The target was an ABM domain-containing protein from Alphaproteobacteria, and the sequence used may represent a single domain of it. Its binding site combined a helical face, a strand near the C-terminus and the loop leading into that strand.

Target sequence: MSEHVHLIARLVPRVGQELALAQAMTSITPAVRGEPGCLAYTAHESRERPGTIVMYEVWESQAALDIHADGPNFRALAARFDELLGEPLAIELLHKIA

Starting nanobody sequence: EVQLVESGGRLVRTGGSLRLSCAASGYTDNPYAMGWFRQAPGKEREVVAAILVYFNIPWYADSVKGRFTISRDNAKNTVYLQMNSLKPEDTAVYYCARSDRSYFGIVRPENYDYWGQGTQVTVSS

Predicted starting complex, target first:
Amino acid sequence: MSEHVHLIARLVPRVGQELALAQAMTSITPAVRGEPGCLAYTAHESRERPGTIVMYEVWESQAALDIHADGPNFRALAARFDELLGEPLAIELLHKIA
Amino acid sequence: EVQLVESGGRLVRTGGSLRLSCAASGYTDNPYAMGWFRQAPGKEREVVAAILVYFNIPWYADSVKGRFTISRDNAKNTVYLQMNSLKPEDTAVYYCARSDRSYFGIVRPENYDYWGQGTQVTVSS
Repeated sequence: MSEHVHLIARLVPRVGQELALAQAMTSITPAVRGEPGCLAYTAHESRERPGTIVMYEVWESQAALDIHADGPNFRALAARFDELLGEPLAIELLHKIA
Repeated sequence: EVQLVESGGRLVRTGGSLRLSCAASGYTDNPYAMGWFRQAPGKEREVVAAILVYFNIPWYADSVKGRFTISRDNAKNTVYLQMNSLKPEDTAVYYCARSDRSYFGIVRPENYDYWGQGTQVTVSS
């Protein structure tokens, strides 16, 4: 049985793109939540770094995450990263401990 | 043990093109990220381009955006840097690097675990 994949993604907006990034993440969230194997997909704005978006995601398996990464929702979002982000997308994979 | 070997650096004229290659050897799983860095004399090593392997997403420093392209050939364990419209300011030793750690800011050299020996690129006026 494959373990669920837990991860955090951090999206730091390019100066002046804070609202556009938040709107992009808000807009994509329902579609991604409907993808096969998506167990959680939640966007947060950092309280300490206004405009920075932190995603908490849970995927049923590595295969489900790989499909998402190659899928139309993520690819459409990623095509805008050069416009929207001032730093590279950062991913941290997590082990569940409780 | 992972080893990275860069090749392709040479002298080119302003406006020219050059393709760098970075061959990885040693049995390794897919990295978190691969990057190209450069260091000009008297300057700190800086990121040029990186690829987040997990999501196949390239990233470019503003100074090279639209001119350089990073790509990866998984079958050959090779990362490339296509450099177009070269300028004298691009003169530097170029380094290939690999990160196995998921950290914020894949632009920082400190987050990279393995480094190549470097290849010299010189762009003449």

All structures were predicted, and the effect of each substitution was inferred from the modelled interface rather than measured. Residues are numbered sequentially along each chain, without an antibody numbering scheme.

In the starting design, the binder's CDR2 covered a largely nonpolar patch that included target L65, A69, F74, F81, L89 and I91. CDR1 reached the target strand at I91, while CDR3 lay against target R10, P88 and A90. In the binder's framework, K65 formed a salt bridge with target D82, although it also sat near the like charge of target R14. This design served as the initial running best.

The first design carried Y54W in CDR2, where the tyrosine had hydrogen-bonded to target Q62 and packed against Q62, L65 and L93. Predicted affinity was essentially unchanged, and the substitution was not kept. The tryptophan touched only target L93, while the backbone of binder F55 gained a hydrogen bond to target R75. The bond to Q62 therefore seemed replaceable.

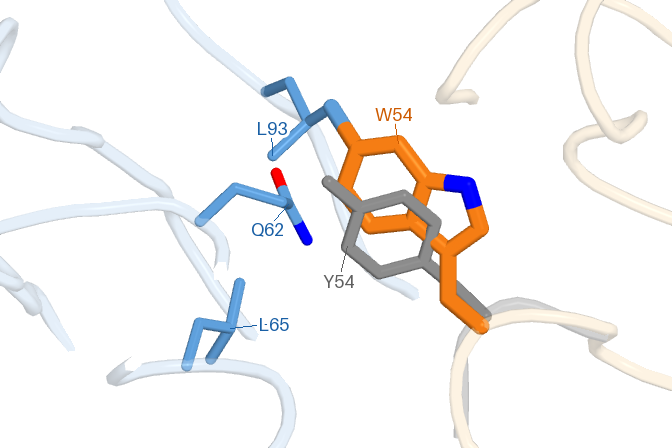
Y54W is shown with the old side chain in gray, the new one in orange and target Q62, L65 and L93 in blue. Only one of the repeated predictions is pictured each time, with dashes for its possible hydrogen bonds; the description keeps to bonds found in a majority of the models.

In CDR3, F104W enlarged a ring that had rested on target R10 and A90. This design ranked level with the start and was set aside. Tryptophan met the same partners, so its extra surface apparently added little.

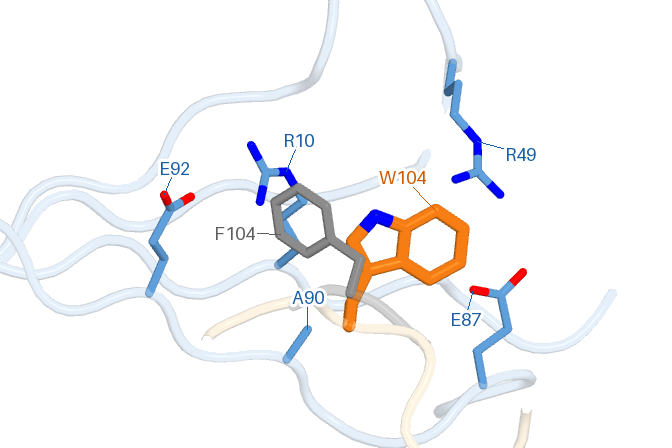
F104W is shown among target residues including R10, A90 and E92.

V107Y replaced a CDR3 valine that had packed against target P88. Predicted affinity decreased. No reliable pose emerged to explain why, though a tyrosine may have been too bulky for the space beside the proline.

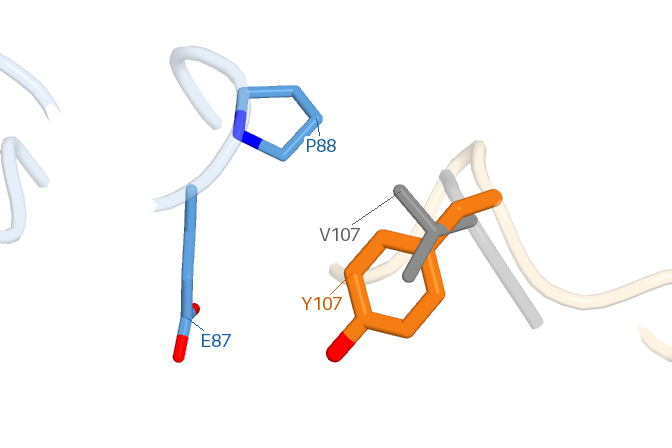
V107Y appears beside target E87 and P88.

The next design combined W59M in CDR2 with F104W. The original tryptophan had touched target P88, and the phenylalanine target R10 and A90. The pair ranked lower, and its placement was uncertain. Because F104W alone had been neutral, W59M was the likelier cause. Aromatic rings stack well against proline, and a flexible methionine offers no comparable flat face.

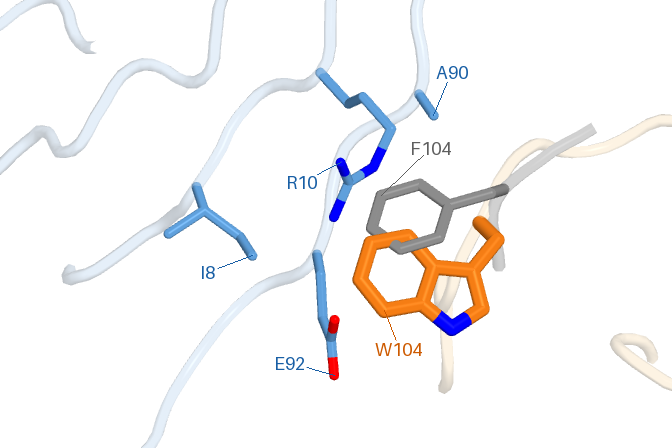
F104W is drawn with target I8, R10, A90 and E92.

Y54S put a small polar residue in place of the tyrosine that contacted target Q62, L65 and L93. The result was a decrease in predicted affinity, with no dependable picture of the contacts. Since tryptophan had been tolerated here, serine probably offered too little packing surface.

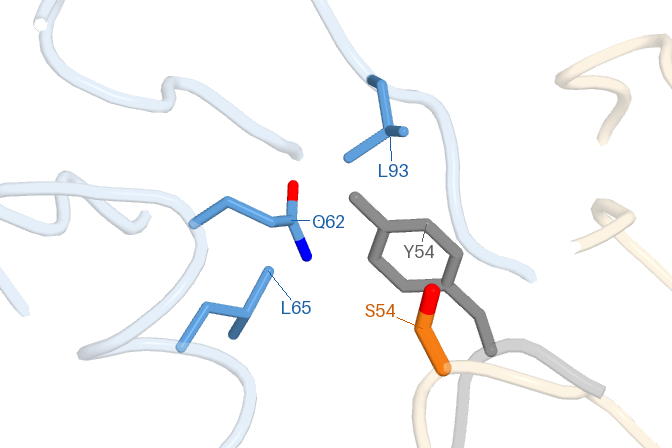
Y54S is shown near target Q62, L65 and L93.

W59H and V107I together altered binder residues that both leaned on target P88. This design ranked below the running best and could not be placed with confidence. A smaller, more polar histidine may have covered the proline less well, but crowding by isoleucine could not be excluded.

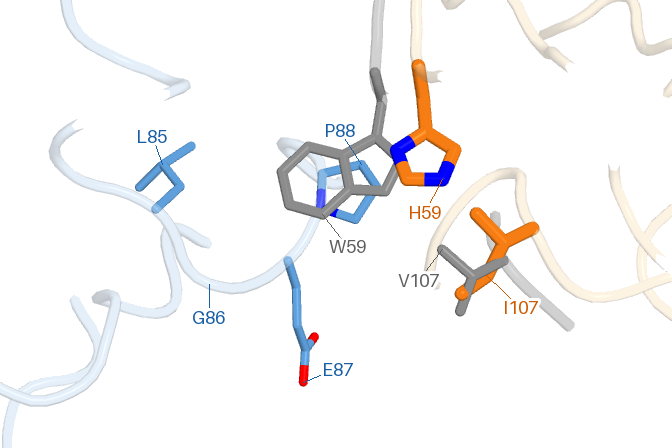
W59H and V107I appear with target L85, G86, E87 and P88.

Another design paired Y54R with S102L in CDR3. The tyrosine had engaged target Q62, L65 and L93, whereas the serine only grazed target I91, E92 and L93. Predicted affinity decreased. Without a trustworthy pose, this design alone could not separate the effect of the new charge from that of the added bulk.

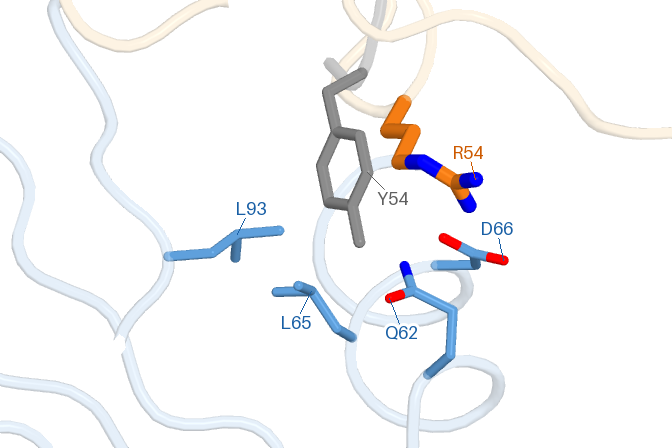
Y54R is drawn beside target Q62, L65, D66 and L93.

Y103G removed a CDR3 side chain that had made only glancing contact with target I91. Predicted affinity increased, and this design became the running best. The glycine formed a backbone-to-backbone hydrogen bond with target I91, while binder F104 lost its contacts with target R10 and A90. Glycine's small size and conformational freedom probably let the loop approach the strand closely enough to pair with its main chain.

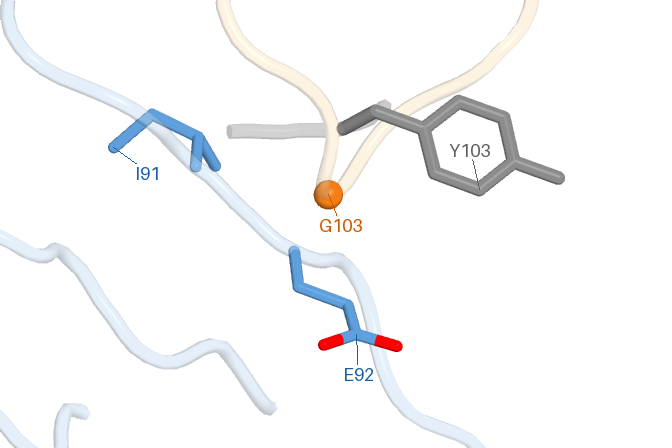
Y103G is shown next to target I91 and E92.

With G103 in place, L52Y and I57L were introduced in CDR2. The leucine had packed against target L89, and the isoleucine against target F74 and F81. The combination ranked lower and gave no reliable pose. Either the larger ring or the shifted branching could have spoiled the fit to this nonpolar patch.

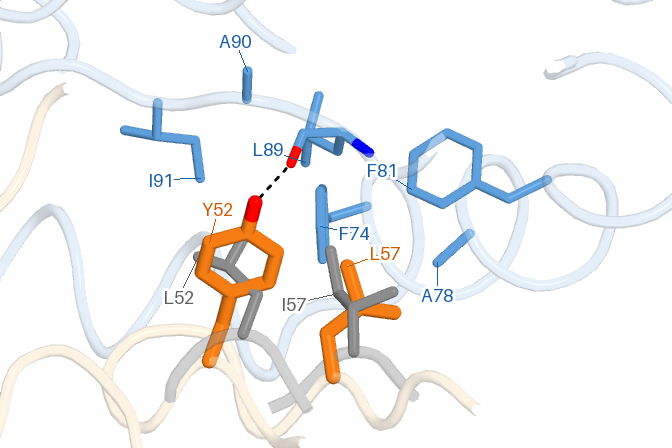
L52Y and I57L appear among target residues including F74, F81 and L89.

G103V and V107I changed the glycine bonded to target I91 and the valine resting on target P88. Predicted affinity decreased sharply, and the new contacts could not be established. A β-branched valine restricts the backbone and might have prevented strand pairing, although the contribution of V107I was not isolated.

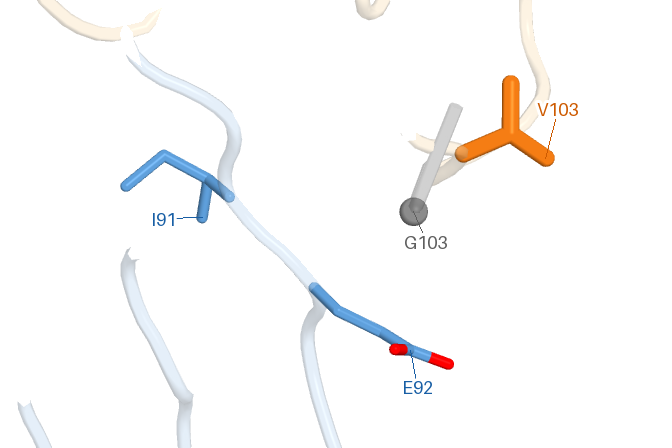
G103V is drawn with target I91 and E92.

In CDR1, Y32E replaced a tyrosine that both packed against target I91 and hydrogen-bonded to its backbone. The design ranked lower. Glutamate found no stable partner, and binder Y54 lost contact with target L93. New hydrogen bonds, from binder Y54 to target D66 and from the binder's F55 backbone to target R75, evidently did not compensate. A charged carboxylate was probably a poor match for the nonpolar I91 side chain.

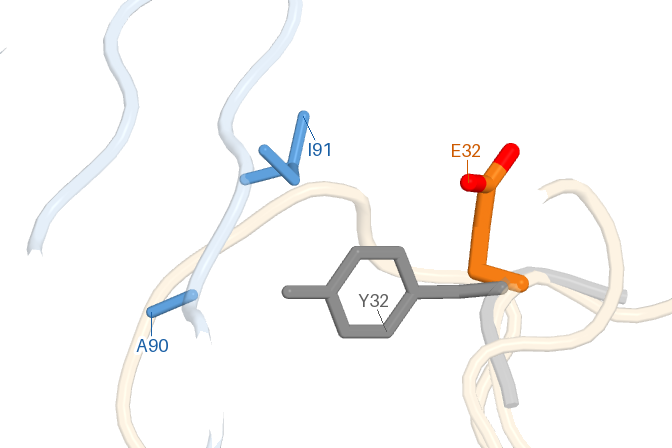
Y32E is shown beside target A90 and I91.

I57V trimmed a methyl group from the CDR2 residue lying against target F74 and F81. This design ranked higher and became the running best, carrying both Y103G and I57V. Valine retained those aromatic partners, binder L52 reached target I91, and the backbones of binder F55 and N56 hydrogen-bonded to target R75. The shorter side chain may have allowed the whole loop to settle more snugly.

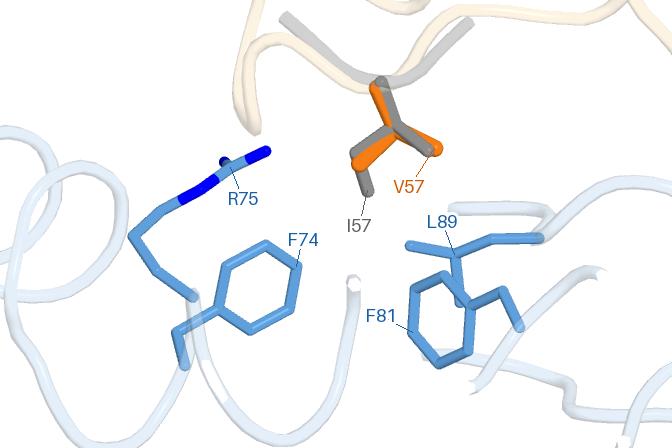
I57V appears with target F74, R75, F81 and L89.

On that background, Y32W exchanged the tyrosine that packed against target I91 and bonded to its backbone for a larger ring. Predicted affinity held about steady, so the tyrosine stayed. Tryptophan lost the hydrogen bond but covered target I91 and L93. Binder Y54 shifted from target L93 toward Q62, L65 and D66, and binder L52 and F55 each lost some packing. Set beside Y32E, this suggested that ring packing mattered more than the hydroxyl.

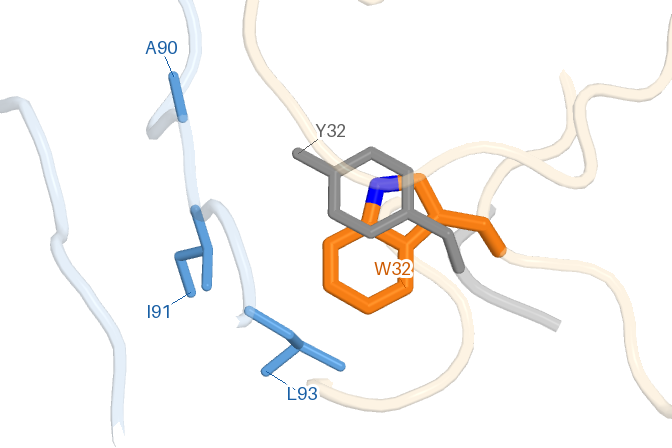
Y32W is drawn near target A90, I91 and L93.

S102L was then made alone. In the running best, this serine packed against target E92 and L93 and hydrogen-bonded to the L93 backbone. The design ranked far lower. Leucine only brushed target I91 and E92, and binder G103 lost its backbone bond to I91. Some CDR2 packing also disappeared, although binder F104 regained target R10 and A90. Lacking a hydroxyl and needing more room, leucine probably pushed CDR3 off the strand. It may also have contributed to the earlier decrease with Y54R.

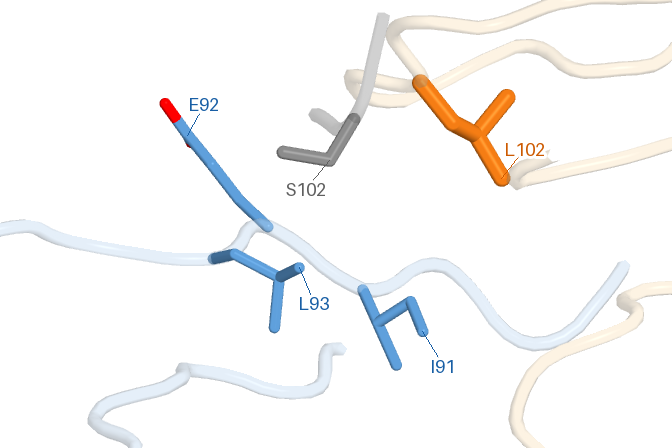
S102L is shown along target I91, E92 and L93.

F55V in CDR2 came together with I106F in CDR3. The phenylalanine had nestled among target L65, A69, F74, L89 and I91, with its backbone bonded to target R75, while the isoleucine touched target P88. A large decrease in predicted affinity followed, and the pose was uncertain. Valine plausibly left the hydrophobic patch underfilled, but the larger residue at binder position 106 could have contributed.

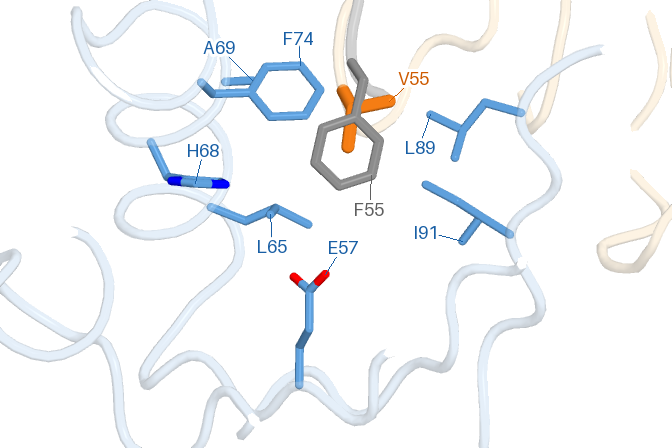
F55V appears among target residues including L65, A69, F74, L89 and I91.

Y54R was next combined with I106W. By this stage the tyrosine packed only against target L93, and the isoleucine still lay on target P88. The ranking hardly moved, and neither substitution was retained. Arginine touched target Q62 and formed a salt bridge with target D66, while tryptophan kept target P88 and hydrogen-bonded to the target's L89 backbone. Binder F104 gained packing as binder L52 and F55 lost some. Those losses, or the cost of removing water from polar groups, may have offset the new interactions.

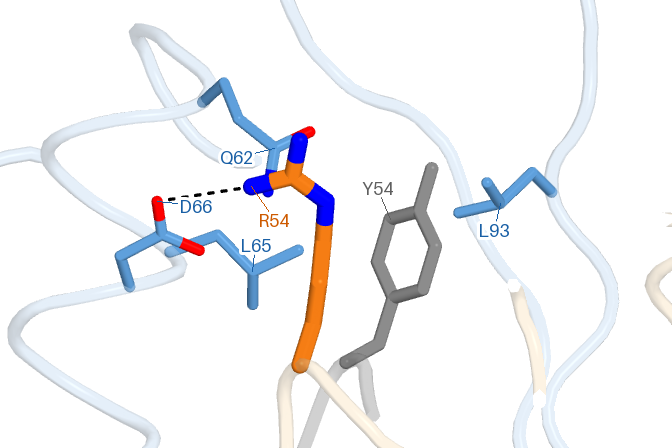
Y54R is shown with target Q62, L65, D66 and L93.

G103L added a side chain to the glycine paired with the backbone of target I91. Predicted affinity decreased. Leucine made only marginal contact with target E92, the pairing disappeared, and binder S102 lost its hydrogen bond and packing with target L93. Together with the tyrosine and valine variants, this implied that a bulky side chain here kept the loop from lying along the strand.

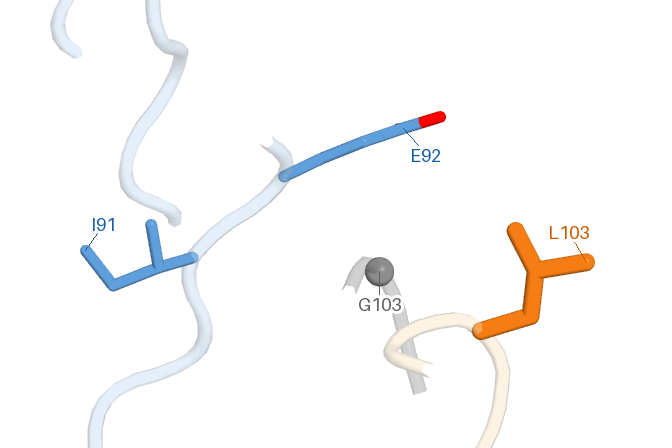
G103L appears next to target I91 and E92.

Y54V and F55M changed adjacent CDR2 residues, the tyrosine touching target L93 and the phenylalanine covering target L65, A69, F74, L89 and I91. Predicted affinity increased, and both were carried forward. Valine packed against target I91, with which binder L52 lost contact. Methionine preserved the phenylalanine's partners and the backbone bond to target R75. Its flexible chain may have fitted the patch better alongside a compact valine, but neither substitution could be credited separately.

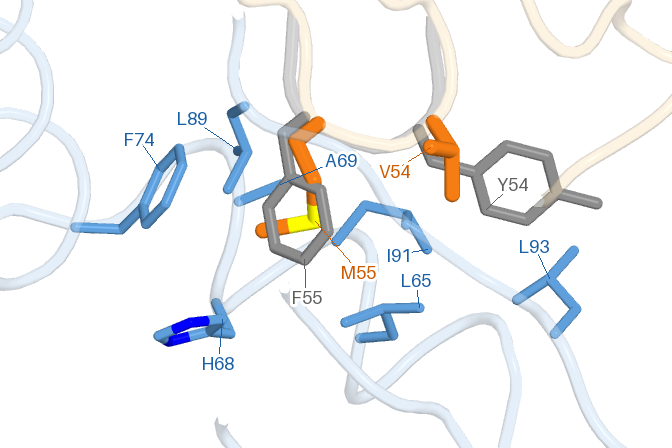
Y54V and F55M are drawn with target residues including L65, F74, I91 and L93.

That design was the best overall, differing from the start by Y54V, F55M, I57V and Y103G. It ranked far higher than the starting nanobody, although its interface was predicted with only moderate confidence.

Final nanobody sequence: EVQLVESGGRLVRTGGSLRLSCAASGYTDNPYAMGWFRQAPGKEREVVAAILVVMNVPWYADSVKGRFTISRDNAKNTVYLQMNSLKPEDTAVYYCARSDRSGFGIVRPENYDYWGQGTQVTVSS

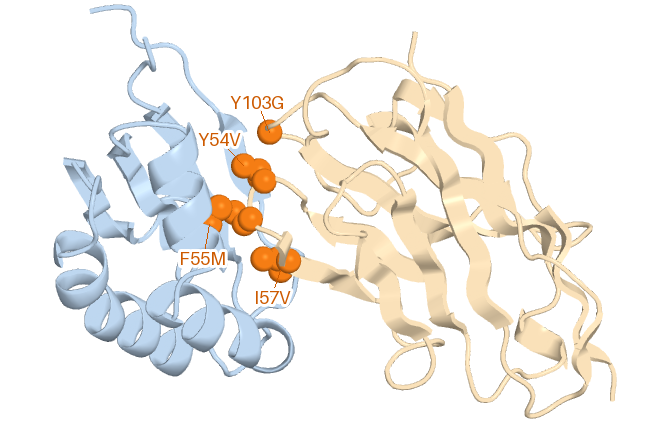
The whole final complex is shown with the target in pale blue, the binder in pale orange and the side chains that differ from the start as orange spheres.

Taken together, the predictions favored a binder that lay close along the target strand from I91 to L93. Glycine at binder position 103 and serine at 102 supplied hydrogen bonds to that strand's backbone, and an aromatic residue at binder position 32 covered target I91. Against the helical face, the preferred CDR2 had a sizeable hydrophobic residue at 55 and a compact valine at 57, with backbone bonds to target R75. Binder position 54 accepted varied side chains, and valine there with methionine at 55 ranked highest.

Around target P88, the predictions favored keeping binder W59 and the aliphatic I106 and V107, though much of that evidence came from paired substitutions. Binder L52 remained on target L89, and the salt bridge from binder K65 to target D82 persisted without being tested. The clearest things to avoid were bulk at binder positions 102 and 103, glutamate at 32, serine at 54 and tyrosine at 107. Larger rings and added charges brought no increase in predicted affinity, which appeared to depend more on close backbone approach and well-fitted nonpolar packing.